# Minibinder mutants against a CarD-like/TRCF domain

This site asks a binder to cover nonpolar and aromatic side chains while accommodating the glutamines, histidines and charged residues interspersed with them. Burying hydrocarbon generally pays, but a polar group stripped of water needs a new partner. The mostly helical surface belongs to a CarD-like/TRCF RNAP-interacting domain-containing protein from Intestinimonas.

Target sequence: MYQVGERIIYGGSGVCEVRAVGPLESVGGDRLYYTLVPLYGSGVIYAPVDGPVFHRPLLTPQELHGLLEQFSEIPAEPLVEHSLTALKDHYVSVLKSHDCQALVGLIKGAYEKSQRAIQHGKHPGALDQRYLKSAQDLLHGEIAAVLGIPLDEVPAYIRSIAEKGLK

Starting design, a 76-residue minibinder: MGAIQRAIRRVKRASRRVLRKLAFAFDVGVSPDDPEFMREDARLRRLFPILRALWAERRRMRRAAGLPPVDDDADD

Folding the sequences together gives this model.
């Protein structure tokens, strides 16, 4: 069970801080809820402690450092789905996994797919552009939270560790 | 015919190298206004029309020789 003050990933809301744990008077009964406040947004989330929504603690600094050292070597995911429905389901599945290595590969893959469309004189797909931004927001949001730095400093930080792989 | 195919392979390799650099930089969150990003993006934009022109020339040469068409993206 998470403690007050702890930061976690909570479903599609991304990084949240636990502000309280306990029953809700408005609901009644003995069911326990986290009161979560998104780090990069507004509002409050009342999440059942035993609910089905995905959650985990943030990466440790060690886990993050390992990811960043391998950042350049993570391959772009080939995005081979030809149906828009299948492609959307794939994007949603990867975003819901909150697997940072998968997000890195997805962002590279979506970028490369969009550039190959331009190579053939076509426009980038709107679905790819939407999910590329969503994946980047999730990835960079967690990195910033783990490091305790502003979001706009994340690129310089990643480059300082991963620049060797950019040959 | 051999010269055009070699040129296509060379341009495809150059394009892939630039594309990997840009994909990494984008994943990192490098600003699109970053001078190095802009230089590599401009290079990629110049390579795309060259490749399209080479694909078109290959199609013309194969037609003139009575050969079947090949997919523009056929690997080297």
């Amino acid at each position: 069970m998470y403690q007050v003050g702890e930061r976690i990933i909570y479903g599609g809301s991304g990084v949240c801080e636990v502000r309280a744990v306990g029953p809700l008077e408005s609901v009644g009964g003995d069911r326990l809820y986290y009161t979560l406040v998104p780090l990069y947004g507004s509002g409050v989330i009342y999440a059942p402690v035993d609910g089905p929504v995905f959650h985990r603690p943030l990466l440790t600094p060690q886990e993050l450092h390992g990811l960043l050292e391998q950042f350049s070597e993570i391959p772009a995911e080939p995005l081979v789905e030809h149906s828009l429905t299948a492609l959307k389901d794939h994007y949603v599945s990867v975003l819901k996994s909150h697997d940072c290595q998968a997000l890195v590969g997805l962002i590279k893959g979506a970028y490369e797919k969009s550039q190959r469309a331009i190579q053939h004189g076509k426009h980038p797909g709107a679905l790819d552009q939407r999910y590329l931004k969503s994946a980047q927001d999730l990835l960079h949001g967690e990195i910033a939270a783990v490091l305790g730095i502003p979001l706009d400093e994340v690129p310089a930080y990643i480059r300082s560790i991963a620049e060797k792989g950019l040959k | 015919m051999g010269a055009i195919q070699r040129a296509i392979r060379r341009v495809k390799r150059a394009s892939r190298r630039v594309l990997r650099k840009l994909a990494f930089a984008f994943d990192v969150g490098v600003s699109p206004d970053d001078p190095e990003f802009m230089r590599e993006d401009a290079r990629l934009r110049r390579l795309f029309p060259i490749l399209r022109a080479l694909w078109a020339e290959r199609r013309r040469m194969r037609r003139a020789a009575g050969l079947p068409p090949v997919d523009d993206d056929a690997d080297d």

The binder's first helix lies against target F71, K108, Y111 and their neighbours, while its second helix meets the target around Q119. Every structure here, and every verdict on whether a mutation strengthens, weakens or maintains binding, comes from computation rather than measurement.

## D27A

Binder D27, in the first helix, rests against target F71, V104, I107 and K108, with a backbone hydrogen bond to H140. With alanine here, predicted binding is far stronger, and the mutation is carried forward. A27 retains all these contacts except V104 and adds a backbone hydrogen bond to target Q136. The likely gain is that a carboxylate no longer has to shed water in largely nonpolar surroundings.

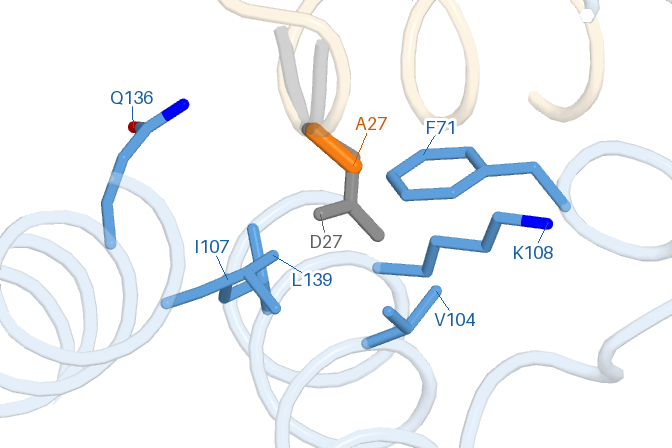
D27A, with the old side chain in gray, the new one in orange, and target residues including F71, I107, K108 and Q136 in blue. Here and below, any dashes link polar atoms that lie close in one sampled model; the text follows the consensus of the predictions, so the two can differ.

## R45Q

In the binder's second helix, R45 hydrogen-bonds to target Q115 and touches I118. Glutamine leaves predicted binding about the same, so D27A alone remains the best design so far. Q45 loses the I118 contact but still bonds to Q115, suggesting that arginine's charge and reach add little.

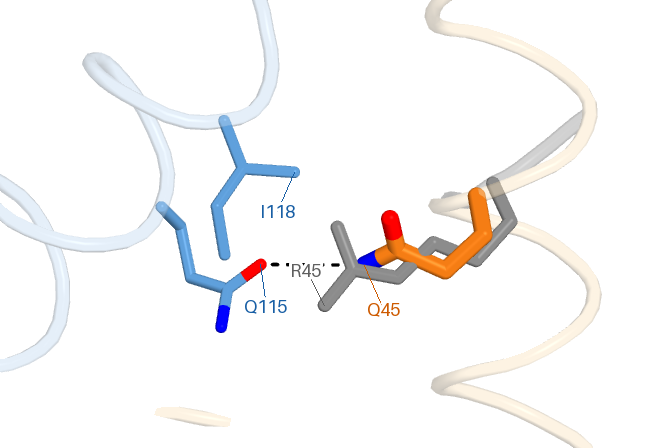
R45Q beside target Q115 and I118.

## A23I

Binder A23 points its methyl group from the first helix toward target K108 and E112. Isoleucine is expected to help, and it joins D27A in the best design so far. I23 keeps both neighbours and also reaches target Y111, probably burying more nonpolar surface. Contacts shift elsewhere too: binder F24 gains target E163 and binder R52 gains H120 and G121, while binder L19 loses target Y111 and E112 and binder A27 loses I107.

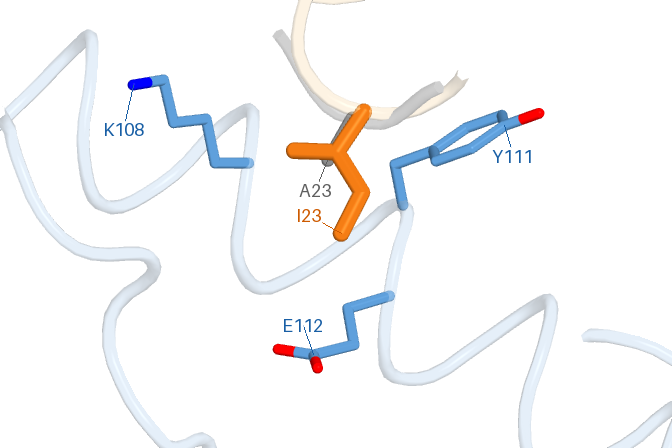
A23I with target K108, Y111 and E112.

## V30N

V30, in the loop after the binder's first helix, only grazes target P155 and R159. The asparagine mutant shows little change in predicted binding and is not kept. N30 forms a hydrogen bond to target R159, which may do no more than replace bonds to water.

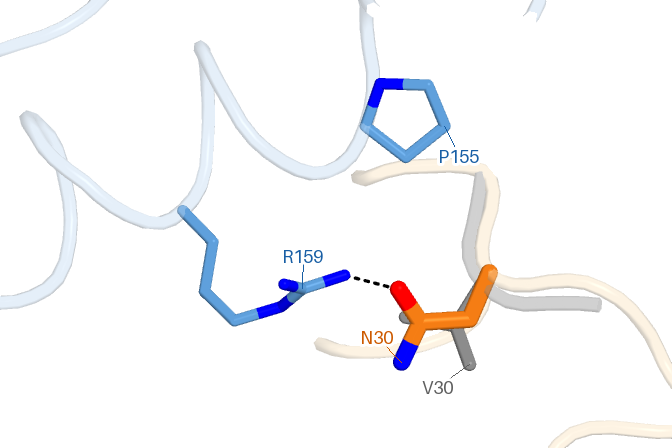
V30N near target P155 and R159.

## L51I

Binder L51 leans on target Q119 from the second helix. Its isomer isoleucine is expected to hurt badly, and leucine stays. The mutant cannot be placed reliably on the target, so there are no contacts to explain the loss. One possibility is that branching next to the backbone fits this helical position poorly.

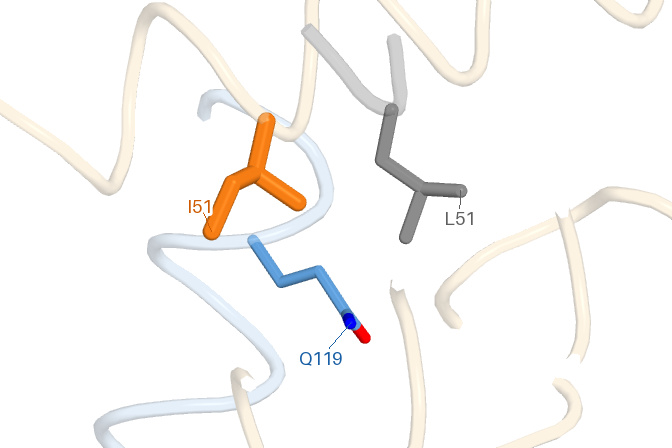
L51I laid onto the earlier design's pose, next to target Q119.

## L22G

L22, in the binder's first helix, lies against target Y111. Predicted binding is weaker with glycine, and the mutation is dropped. G22 hardly reaches the tyrosine. Lost nonpolar contact and glycine's low helix propensity could both contribute.

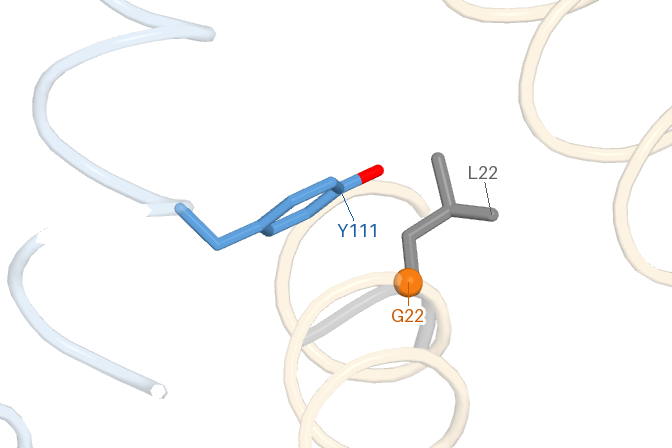
L22G opposite target Y111.

## V28D

At the end of the first helix, binder V28 nestles among target F71, P155, I158 and R159, and its backbone bonds to H140. Aspartate makes predicted binding much weaker, so valine is retained. D28 touches only target I158 and A162, without the backbone bond, and binder F24 loses target F71, A162 and E163. A charge is probably costly in this mostly hydrophobic patch, even with an arginine nearby.

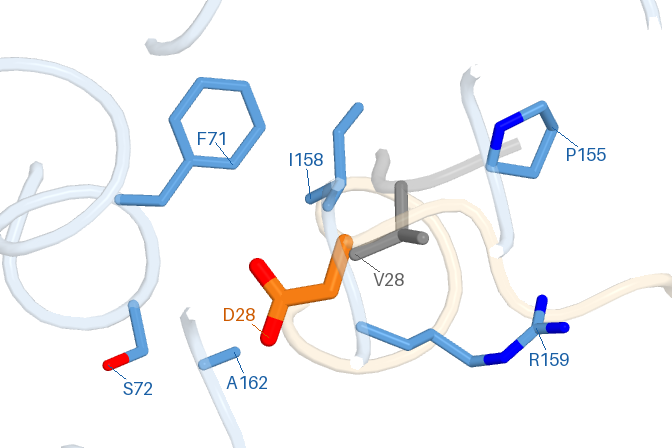
V28D among target F71, P155, I158, R159 and A162.

## G29E

Binder G29, in the loop just past the first helix, makes only glancing contact with target Q136, H140 and P155. The glutamate mutant is predicted to bind far more weakly and is set aside. The binder adopts a different pose, in which E29 has no consistent partner. The original arrangement may depend on glycine's small size or its unusual backbone freedom.

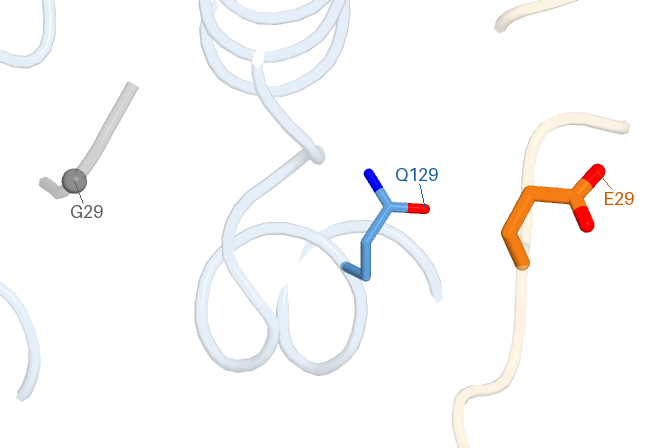
G29E with target Q129, the old binder laid onto the new pose.

## L22F

This mutation puts an aromatic ring in place of binder L22, whose target partner is Y111. Predicted binding is far weaker, and leucine remains. F22 still touches the tyrosine, while binder F26 loses target I107, a small change that does not fully explain the drop. Together with L22G, the result suggests that the position favors leucine's intermediate size and shape.

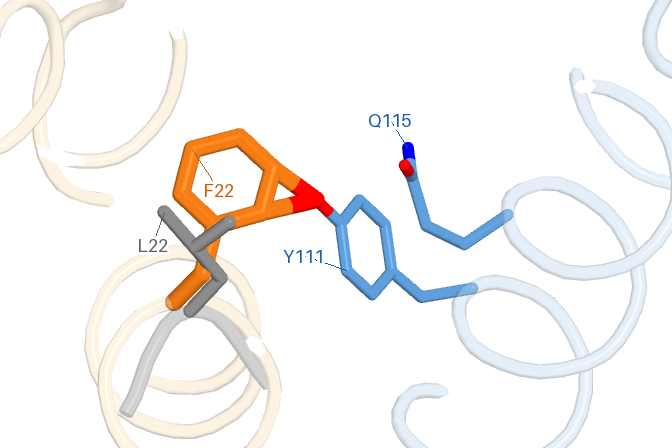
L22F beside target Y111 and Q115.

## F26V

Binder F26, in the first helix, contacts target I107, Y111 and L132, and its backbone bonds to Q136. Valine gives stronger predicted binding, making D27A/A23I/F26V the best design so far. V26 gives up I107 but keeps the rest. The backbone bond to target H140 is now made by binder A27 instead of V28, binder L19 regains target Y111, and binder F24 trades target F71 for R159. The smaller side chain may let the helix settle more comfortably.

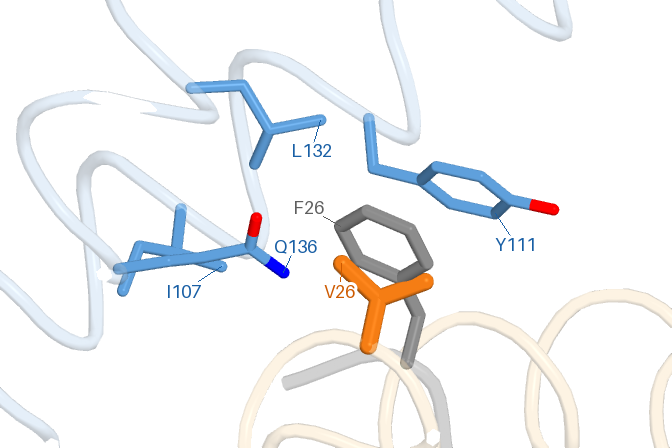
F26V with target I107, Y111, L132 and Q136.

## F48L

From the second helix, binder F48 covers target I118 and Q119. Leucine is expected to hurt and is not adopted. L48 touches the same pair, but binder R52 no longer lies against target Q119, H120 and G121. The ring may therefore help position the next turn of the helix.

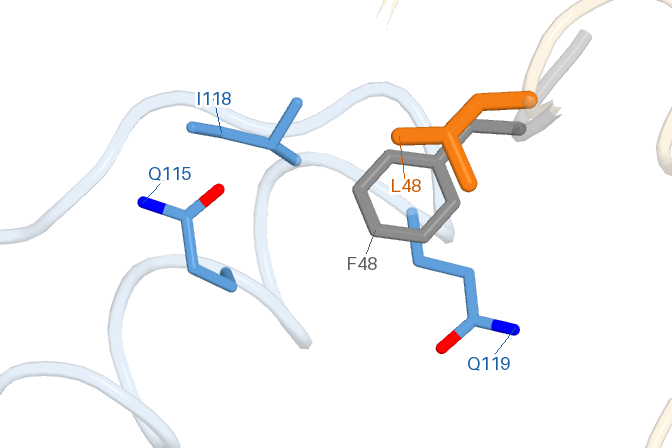
F48L near target Q115, I118 and Q119.

## R45Q on D27A/A23I/F26V

In the best design so far, binder R45 has no lasting contact with the target. Predicted binding is essentially unchanged with glutamine, and arginine stays. Q45 makes a hydrogen bond to target Q115, but this bond appears to bring little net benefit.

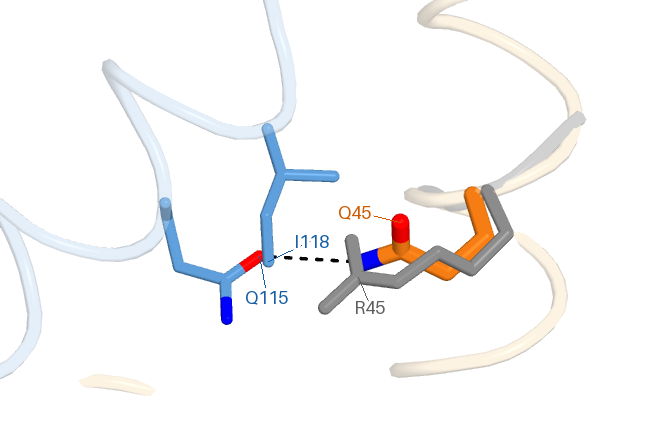
R45Q with target Q115 and I118.

## G29R

Binder G29 now just brushes target H140 and P155. Replacing it with arginine greatly weakens predicted binding, so glycine is kept. The binder takes another pose, where R29 forms a salt bridge with target D137 but also presses against the like-charged K133. Since both charges fare badly here, the likelier problem is added bulk or lost backbone freedom.

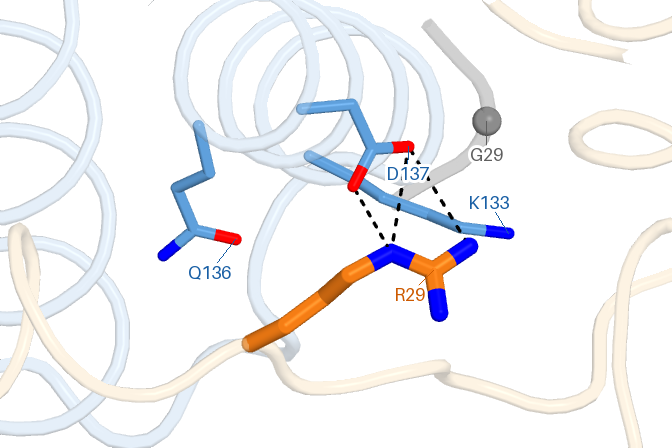
G29R with target K133, Q136 and D137, the old binder laid onto the new pose.

## R52E

Binder R52, in the second helix, hydrogen-bonds to the backbone of target I118 and Q119 and lies along Q119, H120 and G121. Reversing its charge is expected to hurt, and the mutant is discarded. E52 makes no persistent target contact. Arginine probably suits this spot because it donates hydrogen bonds to free carbonyls at the end of a target helix, which glutamate cannot do.

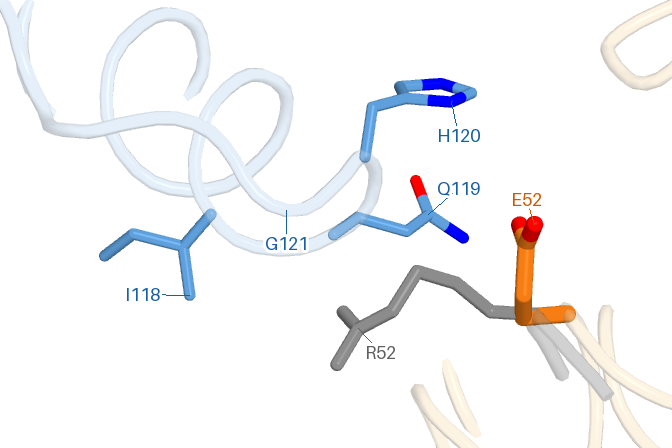
R52E beside target I118, Q119, H120 and G121.

## V28A

Binder V28 sits against target F71, P155 and I158. Trimming it to alanine makes no clear difference to predicted binding, so valine remains. A28 loses only F71. Binder F24 picks up that contact in place of target S72, and the backbone of binder G29 bonds to target H140. These adjustments may compensate, and they suggest that the trouble with V28D is its charge more than the loss of valine's shape.

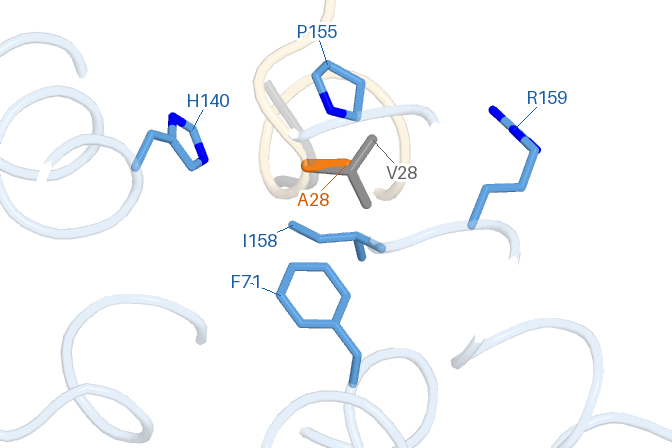
V28A among target F71, H140, P155, I158 and R159.

## D27A/A23I/F26V

The best design overall carries these three mutations, all in the first helix. Its predicted binding is far stronger than that of the starting design, and its interface is modelled with confidence.

Final sequence: MGAIQRAIRRVKRASRRVLRKLIFAVAVGVSPDDPEFMREDARLRRLFPILRALWAERRRMRRAAGLPPVDDDADD

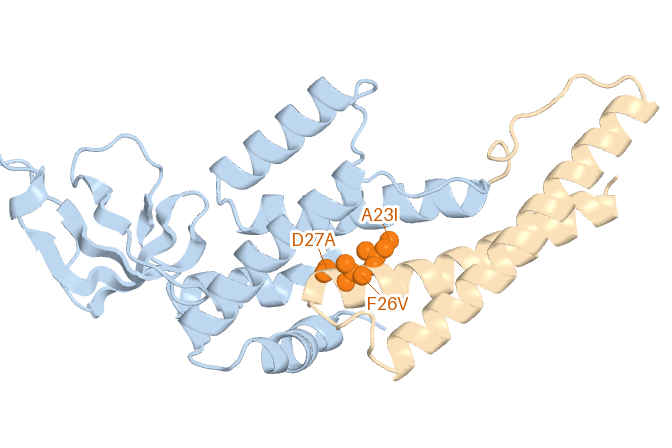
The whole final complex, with the target in pale blue, the binder in pale orange and the D27A/A23I/F26V side chains as orange spheres.

On the binder's first helix, the predictions favor a nonpolar face with closely matched side-chain sizes. Leucine at 22, isoleucine at 23 and valine at 26 gather around target Y111. Near target F71, binder position 27 favors alanine, and 28 accepts valine or alanine. The backbone of this stretch bonds to target Q136 and H140, and the following loop does best with glycine at 29.

On the second helix, the predictions favor phenylalanine at 48 and leucine at 51 against target Q119, with arginine at 52 reaching the target backbone. Binder L19, F24, F37, W55 and D73 also make contact, but their preferences are untested. New hydrogen bonds from binder positions 30 and 45 bring no evident gain.

The binder choices to avoid, as modelled, are acidic residues at 27, 28 or 52, long charged side chains at 29, glycine or phenylalanine at 22, and the seemingly conservative swaps F48L and L51I.